Editing a nanobody against a Microbacterium NUDIX protein

The target is a NUDIX domain-containing protein from Microbacterium, and the sequence used here may be a single domain of it. The site is a helix bearing both charged and hydrophobic side chains, together with nearby loops.

Target sequence: MREKIGHDLLILPGVTAVIRDGDRFLLARQRDTARWSLVGGGVELDEQPRDAVIREVAEELGVVPEVVRVIGAYGGPELHSVLPNGDEVAYVTTAYECRLPRGPMVLEQEELHKVAWFTRPRSAS

Starting nanobody (VHH): QVQLQESGGGLVQAGGSLRLSCAASGSIDDNFYLTWYRQAPGKQREWVATMISDERLTYASSVEGRFTLSRDNAKNTVYLQMNSLKPEDTAVYYCNLIQDGQKYWGQGTQVTVSS

Co-folded model of the target and the binder:
């Protein structure tokens, strides 16, 4: 596929975890940009999107989340990225509402993940 | 800290079976993510199968129906039963455990399937 079309824009499947606690959302600090974002990533070969979101949360936070529901599918120009090889990609992501297990206090006591809870601001006029 | 040790690899004829073990030196929690990967010489590491907290087992399409995950919690061990083995299953098999905010890898075990 790539060889036939060269290094044109690629559309890649992804997943996004909206990890909620009440009206708060969990964000992770990206290591390469220092920006806060929702946990997410690409769907791998032979992987269901629901399994992908669990994997991404487990890899980033070290815990298996509860997947509550599908929120929706999202894409468009704000989800473009440039891979290390120079290819431009446009992600189409499936967003899942997730909840963390209530057991261990790993996230609050372990600062290794650089995560924080944020409240969604009210719409400004 | 947890240490992982894979075992159960070896030489087997095509059509045969092996059972791999991923033994943890400490407890495997109720909330964990354990994955088997394999890597053949000159190839990228390939996902094989994943156990998610005893609730979900997932398999790569190349092994589904032939490989089965199971767990013995008392022994802190996850097994990969490999049936109907093919020469293309030849690889070093690695176990990866994610729990308590940490990632652990074993050293790998060689599986060689002769035609």
């Amino acid at each position: 596929m790539r060889e036939k079309i060269g290094h044109d824009l690629l559309i890649l499947p992804g997943v996004t975890a909206v990890i909620r606690d009440g009206d708060r959302f969990l964000l992770a600090r990206q290591r390469d940009t220092a920006r806060w974002s929702l946990v997410g990533g690409g769907v791998e070969l032979d992987e269901q999107p629901r399994d992908a979101v669990i994997r991404e949360v487990a890899e980033e936070l070290g815990v298996v989340p509860e997947v509550v529901r599908v929120i929706g599918a999202y894409g468009g120009p704000e989800l473009h990225s440039v891979l290390p090889n120079g290819d431009e990609v446009a992600y189409v992501t499936t967003a899942y509402e997730c909840r963390l297990p209530r057991g261990p206090m790993v996230l609050e006591q372990e600062e290794l993940h650089k995560v924080a809870w944020f409240t969604r601001p009210r719409s400004a006029s | 800290q947890v240490q992982l040790q894979e075992s159960g690899g070896g030489l087997v004829q095509a059509g045969g079976s092996l059972r791999l073990s991923c033994a943890a030196s400490g407890s495997i929690d109720d909330n964990f993510y354990l994955t088997w990967y394999r890597q053949a010489p000159g190839k990228q590491r390939e996902w094989v199968a994943t156990m998610i907290s005893d609730e979900r087992l997932t398999y790569a399409s190349s092994v589904e129906g032939r490989f089965t995950l199971s767990r013995d919690n008392a022994k802190n061990t996850v097994y990969l039963q490999m049936n109907s083995l093919k020469p293309e299953d030849t690889a070093v098999y690695y176990c990866n455990l994610i729990q308590d905010g940490q990632k652990y890898w074993g050293q790998g075990t060689q599986v060689t399937v002769s035609s």

All structures and changes in binding described here are computed by a predictive model, and none is measured. Residues are numbered sequentially along each chain, not by an antibody scheme. Every trial edits the current lead, the best nanobody so far, and is compared with it.

What happens when the starting design takes Tyr33 to Trp in CDR1 and Ile98 to Leu in CDR3? Predicted binding is much weaker. Tyr33 rests against the target's Ile54, Arg55, Ala58 and Val64, and Ile98 against its Ala58, Glu59 and Gly62, but the variant cannot be placed with confidence. A larger ring or a differently branched chain may fit this surface poorly, though the two effects cannot be separated.

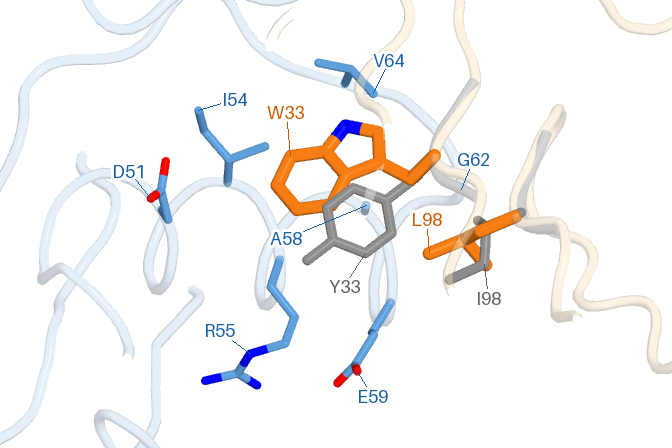
Tyr33 to Trp and Ile98 to Leu are laid onto the earlier pose, with old side chains gray, new ones orange, and target residues including Ile54, Ala58 and Val64 blue. These views use one predicted model apiece and draw its polar contacts as dashes; the text counts only contacts that most of the models share.

How does Arg56 to Lys in CDR2 fare? The edit is predicted to be severely damaging. Arginine lies against the target's Asp51 and forms a salt bridge with it, despite the target's like-charged Arg50 nearby. With lysine, no reliable pose emerges. Positive charge alone seems insufficient, perhaps because lysine lacks arginine's flat, hydrogen-bonding end group.

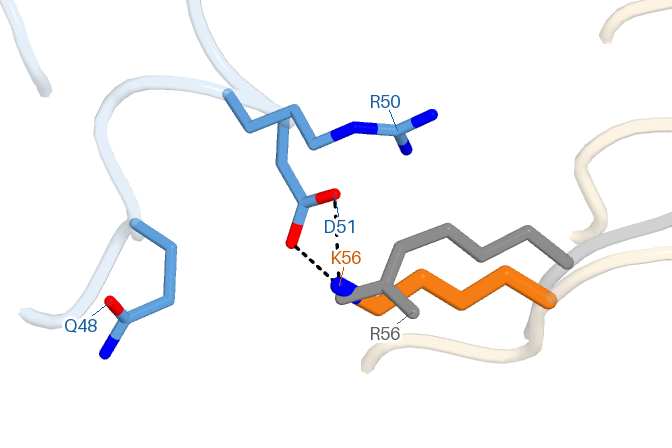
Arg56 to Lys is shown beside target Gln48, Arg50 and Asp51.

What does Glu55 to Val, also in CDR2, do? Predicted affinity is higher, and this variant becomes the current lead. Neither side chain makes a lasting contact with the target, so contacts do not explain the gain. Removing a negative charge may help at a site rich in acidic residues, but that is conjecture.

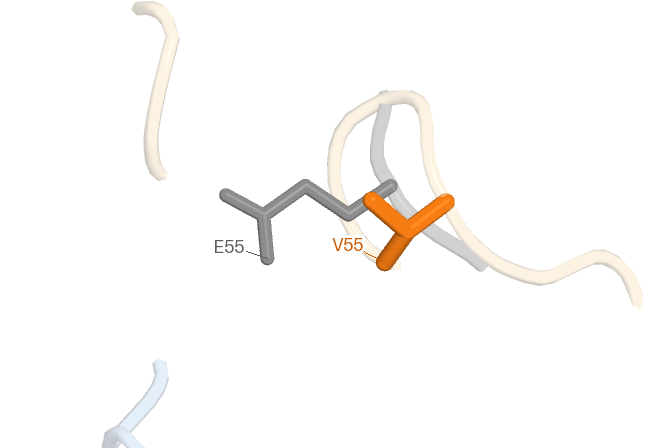
Glu55 to Val is shown with no target residue near enough to draw.

What follows from reversing a charge with Arg56 to Glu? Predicted binding becomes far weaker. The current lead pairs Arg56 with the target's Asp51, whereas the variant has no dependable placement. Glutamate would bring two carboxylates together where there was a salt bridge, making repulsion a likely contributor.

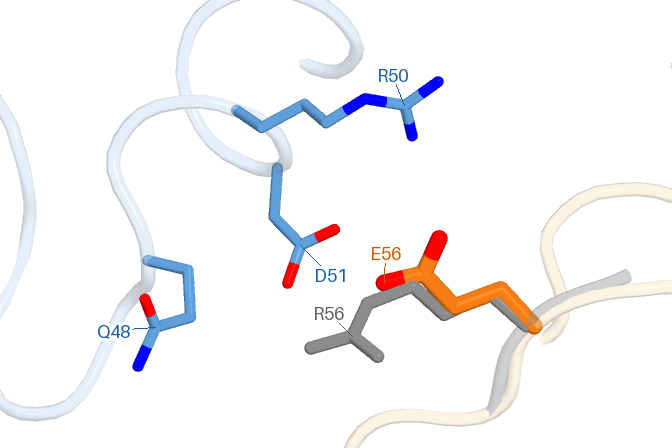
Arg56 to Glu is laid onto the earlier pose near target Gln48, Arg50 and Asp51.

How do Asn31 to Tyr in CDR1 and Gln99 to Asn in CDR3 work together? They give a much lower predicted affinity. Asn31 sits against the target's Val64 and hydrogen bonds to its backbone, while Gln99 only grazes the target's Gly62. The edited nanobody's position is uncertain. A bulky ring probably cannot reproduce the small amide's backbone bond, although either edit could be responsible.

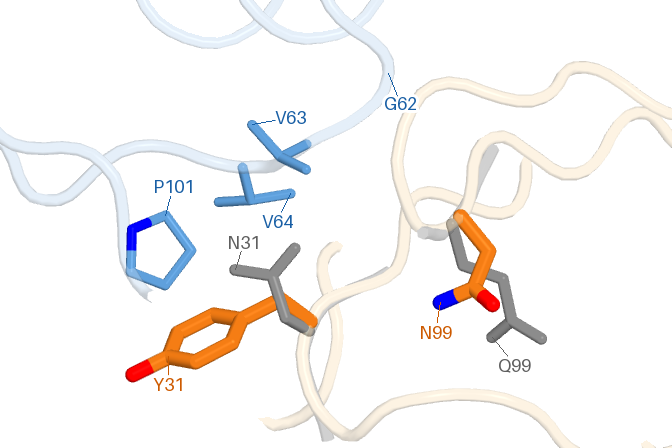
Asn31 to Tyr and Gln99 to Asn are laid onto the earlier pose by target Gly62, Val63, Val64 and Pro101.

What is the effect of Ile52 to Leu in CDR2? It is predicted to be highly damaging. Ile52 nestles against the target's Ile54 and Val64, and the leucine variant yields no convincing complex. Since the two side chains match in size and are both hydrophobic, shape is the likely issue: isoleucine branches closer to the backbone.

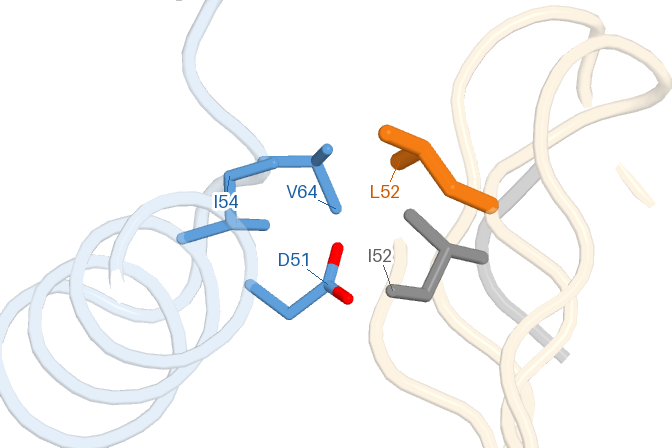
Ile52 to Leu is shown with target Asp51, Ile54 and Val64.

What if the only edit is Asn31 to Ala? Modelled binding is far weaker. Asparagine touches the target's Val64 and bonds to its backbone, and with alanine the model cannot settle on a pose. A methyl group offers less surface and no hydrogen bond, which suggests that the amide helps hold CDR1 on this target loop.

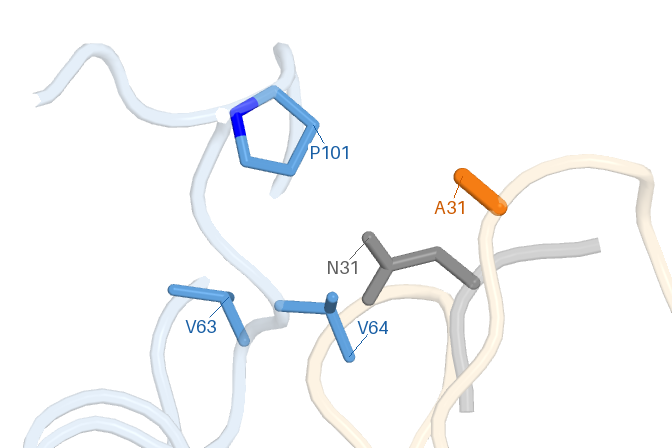
Asn31 to Ala is shown near target Val63, Val64 and Pro101.

How does the design respond to Arg56 to Leu? Predicted affinity is sharply lower. The nanobody adopts a different pose, with Leu56 against the target's Ser37 and Leu38 instead of its Asp51. Leucine cannot pair with a carboxylate, so the shift suggests that this polar contact helps orient the nanobody.

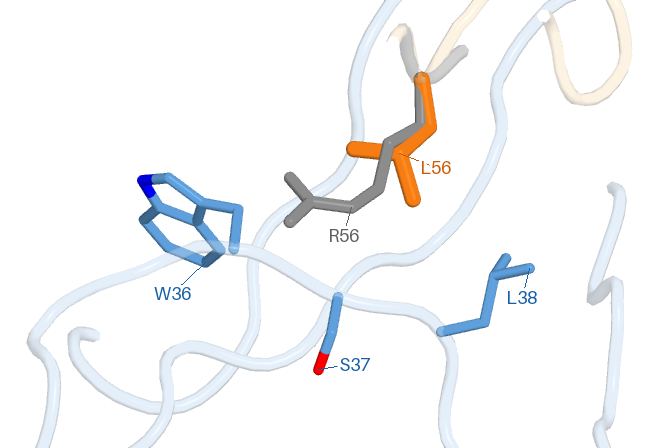
Arg56 to Leu is shown with the old binder laid onto the new pose, beside target Trp36, Ser37 and Leu38.

What comes of Ser53 to Gly in CDR2 with Gln99 to Glu in CDR3? The pair is predicted to be very damaging. Ser53 merely brushes the target's Val64, as Gln99 does its Gly62, yet the variant has no trustworthy pose. Such light contacts explain little. A more flexible CDR2 or an added negative charge could each play a part.

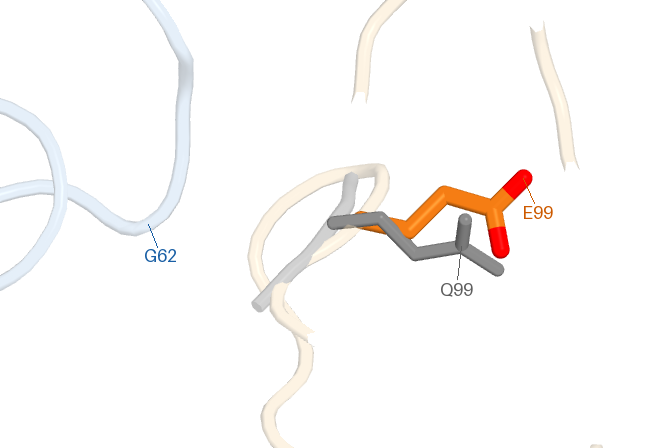
Gln99 to Glu is shown next to target Gly62.

Where does Lys103 to Tyr in CDR3 leave the design? Its predicted binding is much weaker. Lys103 lies along the target's Glu59 and hydrogen bonds to that residue's backbone, while the tyrosine variant cannot be positioned reliably. A flexible, positive side chain probably suits this acidic patch better than a neutral ring.

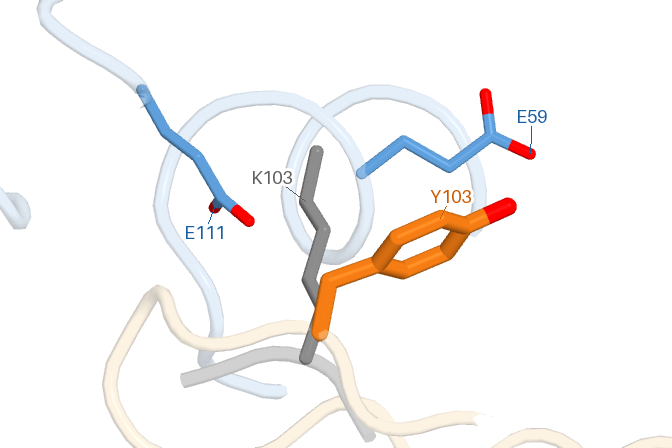
Lys103 to Tyr is laid onto the earlier pose near target Glu59 and Glu111.

What happens with Asp29 to Ala in CDR1 and Asp100 to Gln in CDR3? The combination is predicted to be advantageous, and both edits join Val55 in the current lead. Beforehand, each aspartate forms a salt bridge with the target's Arg102, and Asp100 also shares a backbone hydrogen bond with its Gly62. Afterwards, Ala29 has no persistent contact, and Gln100 only skims the target's Gly62 and Val106. Losing contacts does not explain a gain, and neither edit can be credited alone. Shedding two negative charges may suit the acidic site enough to outweigh the lost bridges.

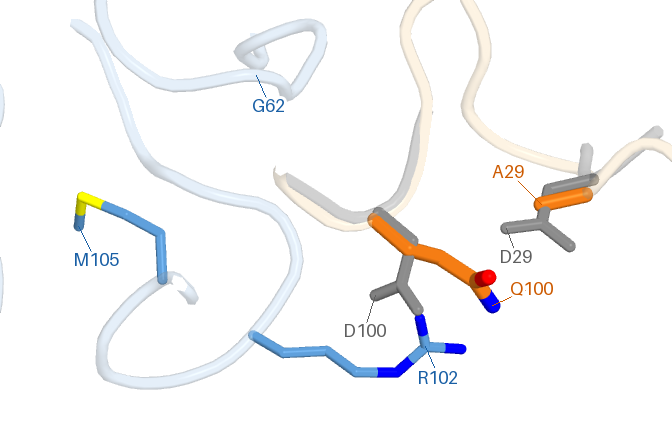
Asp29 to Ala and Asp100 to Gln are shown with target Gly62, Arg102 and Met105.

How does this lead take Tyr33 to Trp with Ile52 to Tyr? Computed affinity is far lower. Both original residues press on the target's Ile54 and Val64, with Tyr33 also reaching its Arg55 and Ala58. No well-defined complex is found for the variant. Enlarging two side chains on one patch may overcrowd it, though neither is tested alone.

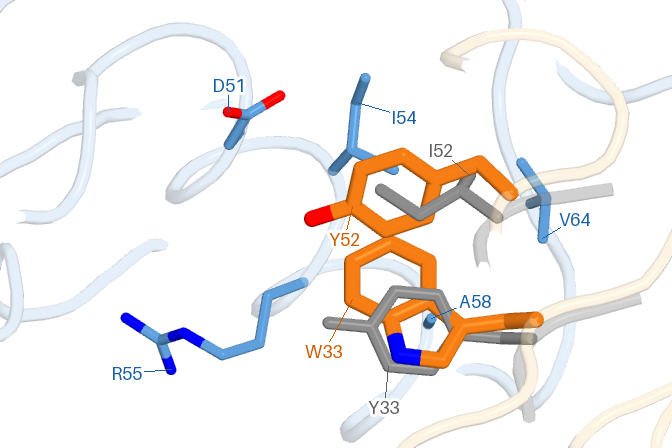
Tyr33 to Trp and Ile52 to Tyr are shown with target Asp51, Ile54, Arg55, Ala58 and Val64.

What does Arg56 to Gln do? Predicted binding is weaker, though the loss is smaller than for the earlier replacements here. Gln56 hydrogen bonds to the target's Asp51 in place of the salt bridge. Like arginine, glutamine ends in a flat hydrogen-bond donor, which may preserve part of the interaction without the charge.

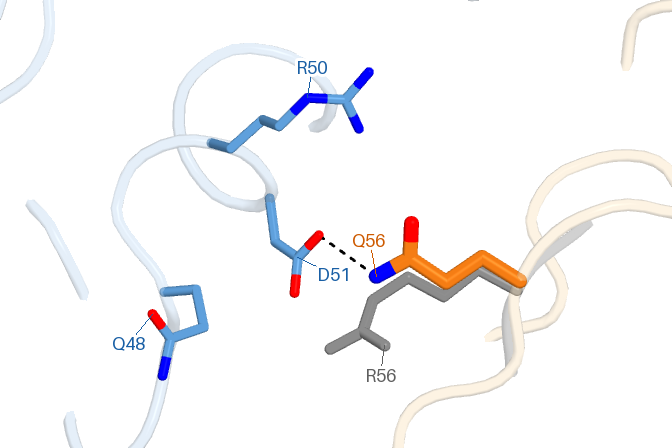
Arg56 to Gln is shown beside target Gln48, Arg50 and Asp51.

What results from Asn31 to Asp with Tyr33 to Phe, both in CDR1? Together they are predicted to be severely damaging. In the current lead, Asn31 bonds to the backbone of the target's Val64 and Tyr33 covers the adjoining helix, but the variant's placement is unresolved. Aspartate adds negative charge and lacks the amide's donor group, while phenylalanine lacks the hydroxyl. Either change might account for the loss.

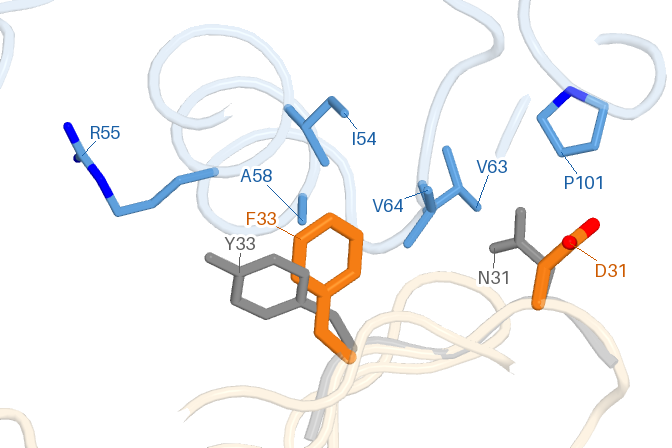
Asn31 to Asp and Tyr33 to Phe are laid onto the earlier pose by target residues including Ile54, Ala58 and Val64.

How do Asn31 to Val and Lys103 to Asp fare as a pair? Expected affinity is much lower. In the current lead, Lys103 forms a salt bridge with the target's Glu108 as well as contacting its Glu59, and Asn31 holds its Val64. The model offers no firm arrangement for the variant. Aspartate would plausibly repel those glutamates, and valine's side chain cannot hydrogen bond, but their shares of the loss are unknown.

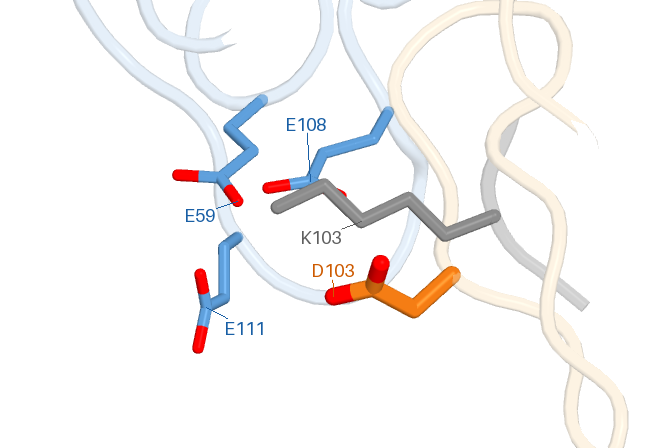
Lys103 to Asp is laid onto the earlier pose near target Glu59, Glu108 and Glu111.

What if two basic residues trade places, Arg56 to Lys and Lys103 to Arg? Predicted binding is far weaker. The original residues bridge to the target's Asp51 and Glu108 respectively, and the variant lacks a credible pose despite its unchanged net charge. Lys56 alone is predicted to be very damaging in the starting design, so this trial says little about Arg103.

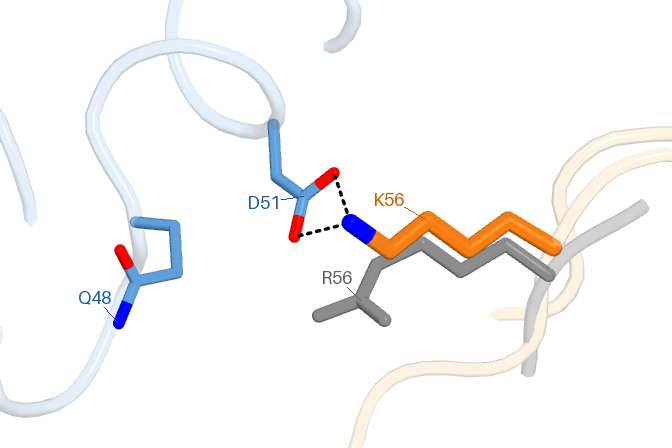
Arg56 to Lys is shown with target Gln48 and Asp51.

The best design overall carries Asp29 to Ala, Glu55 to Val and Asp100 to Gln. Its predicted binding is far stronger than the starting nanobody's, and its interface is modelled with moderate confidence.

Final nanobody: QVQLQESGGGLVQAGGSLRLSCAASGSIADNFYLTWYRQAPGKQREWVATMISDVRLTYASSVEGRFTLSRDNAKNTVYLQMNSLKPEDTAVYYCNLIQQGQKYWGQGTQVTVSS

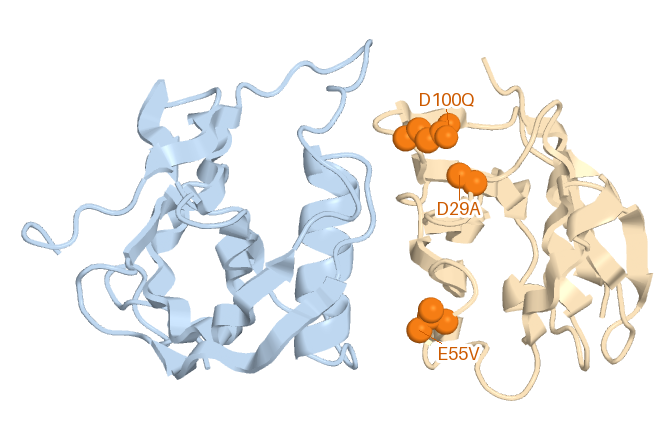
The whole final complex is shown with the target pale blue, the binder pale orange and the side chains that differ from the start as orange spheres.

The predictions favor a binder whose Tyr33, Ile52 and Ile98 fit closely over the target's Ile54, Ala58 and Val64, with tyrosine's ring and isoleucine's branching preserved. Around them they favor polar partners: a small amide at binder position 31 for the backbone of target Val64, arginine at 56 for target Asp51, and lysine at 103 for target Glu59 and Glu108. The binder's Ser61 and Gly101 add hydrogen bonds to target Asp46 and Gly62 respectively, though neither is tested by an edit.

Single edits give the clearest support for keeping the binder's Asn31, Ile52, Arg56 and Lys103, while the case for Tyr33 and Ile98 rests on their contacts and on paired edits. The predictions disfavor added bulk or acidic side chains at the main contact positions where these are tried, and even conservative swaps such as Ile52 to Leu or Arg56 to Lys. They favor leaving those contacts intact and replacing acidic residues in the surrounding binder loops with neutral ones.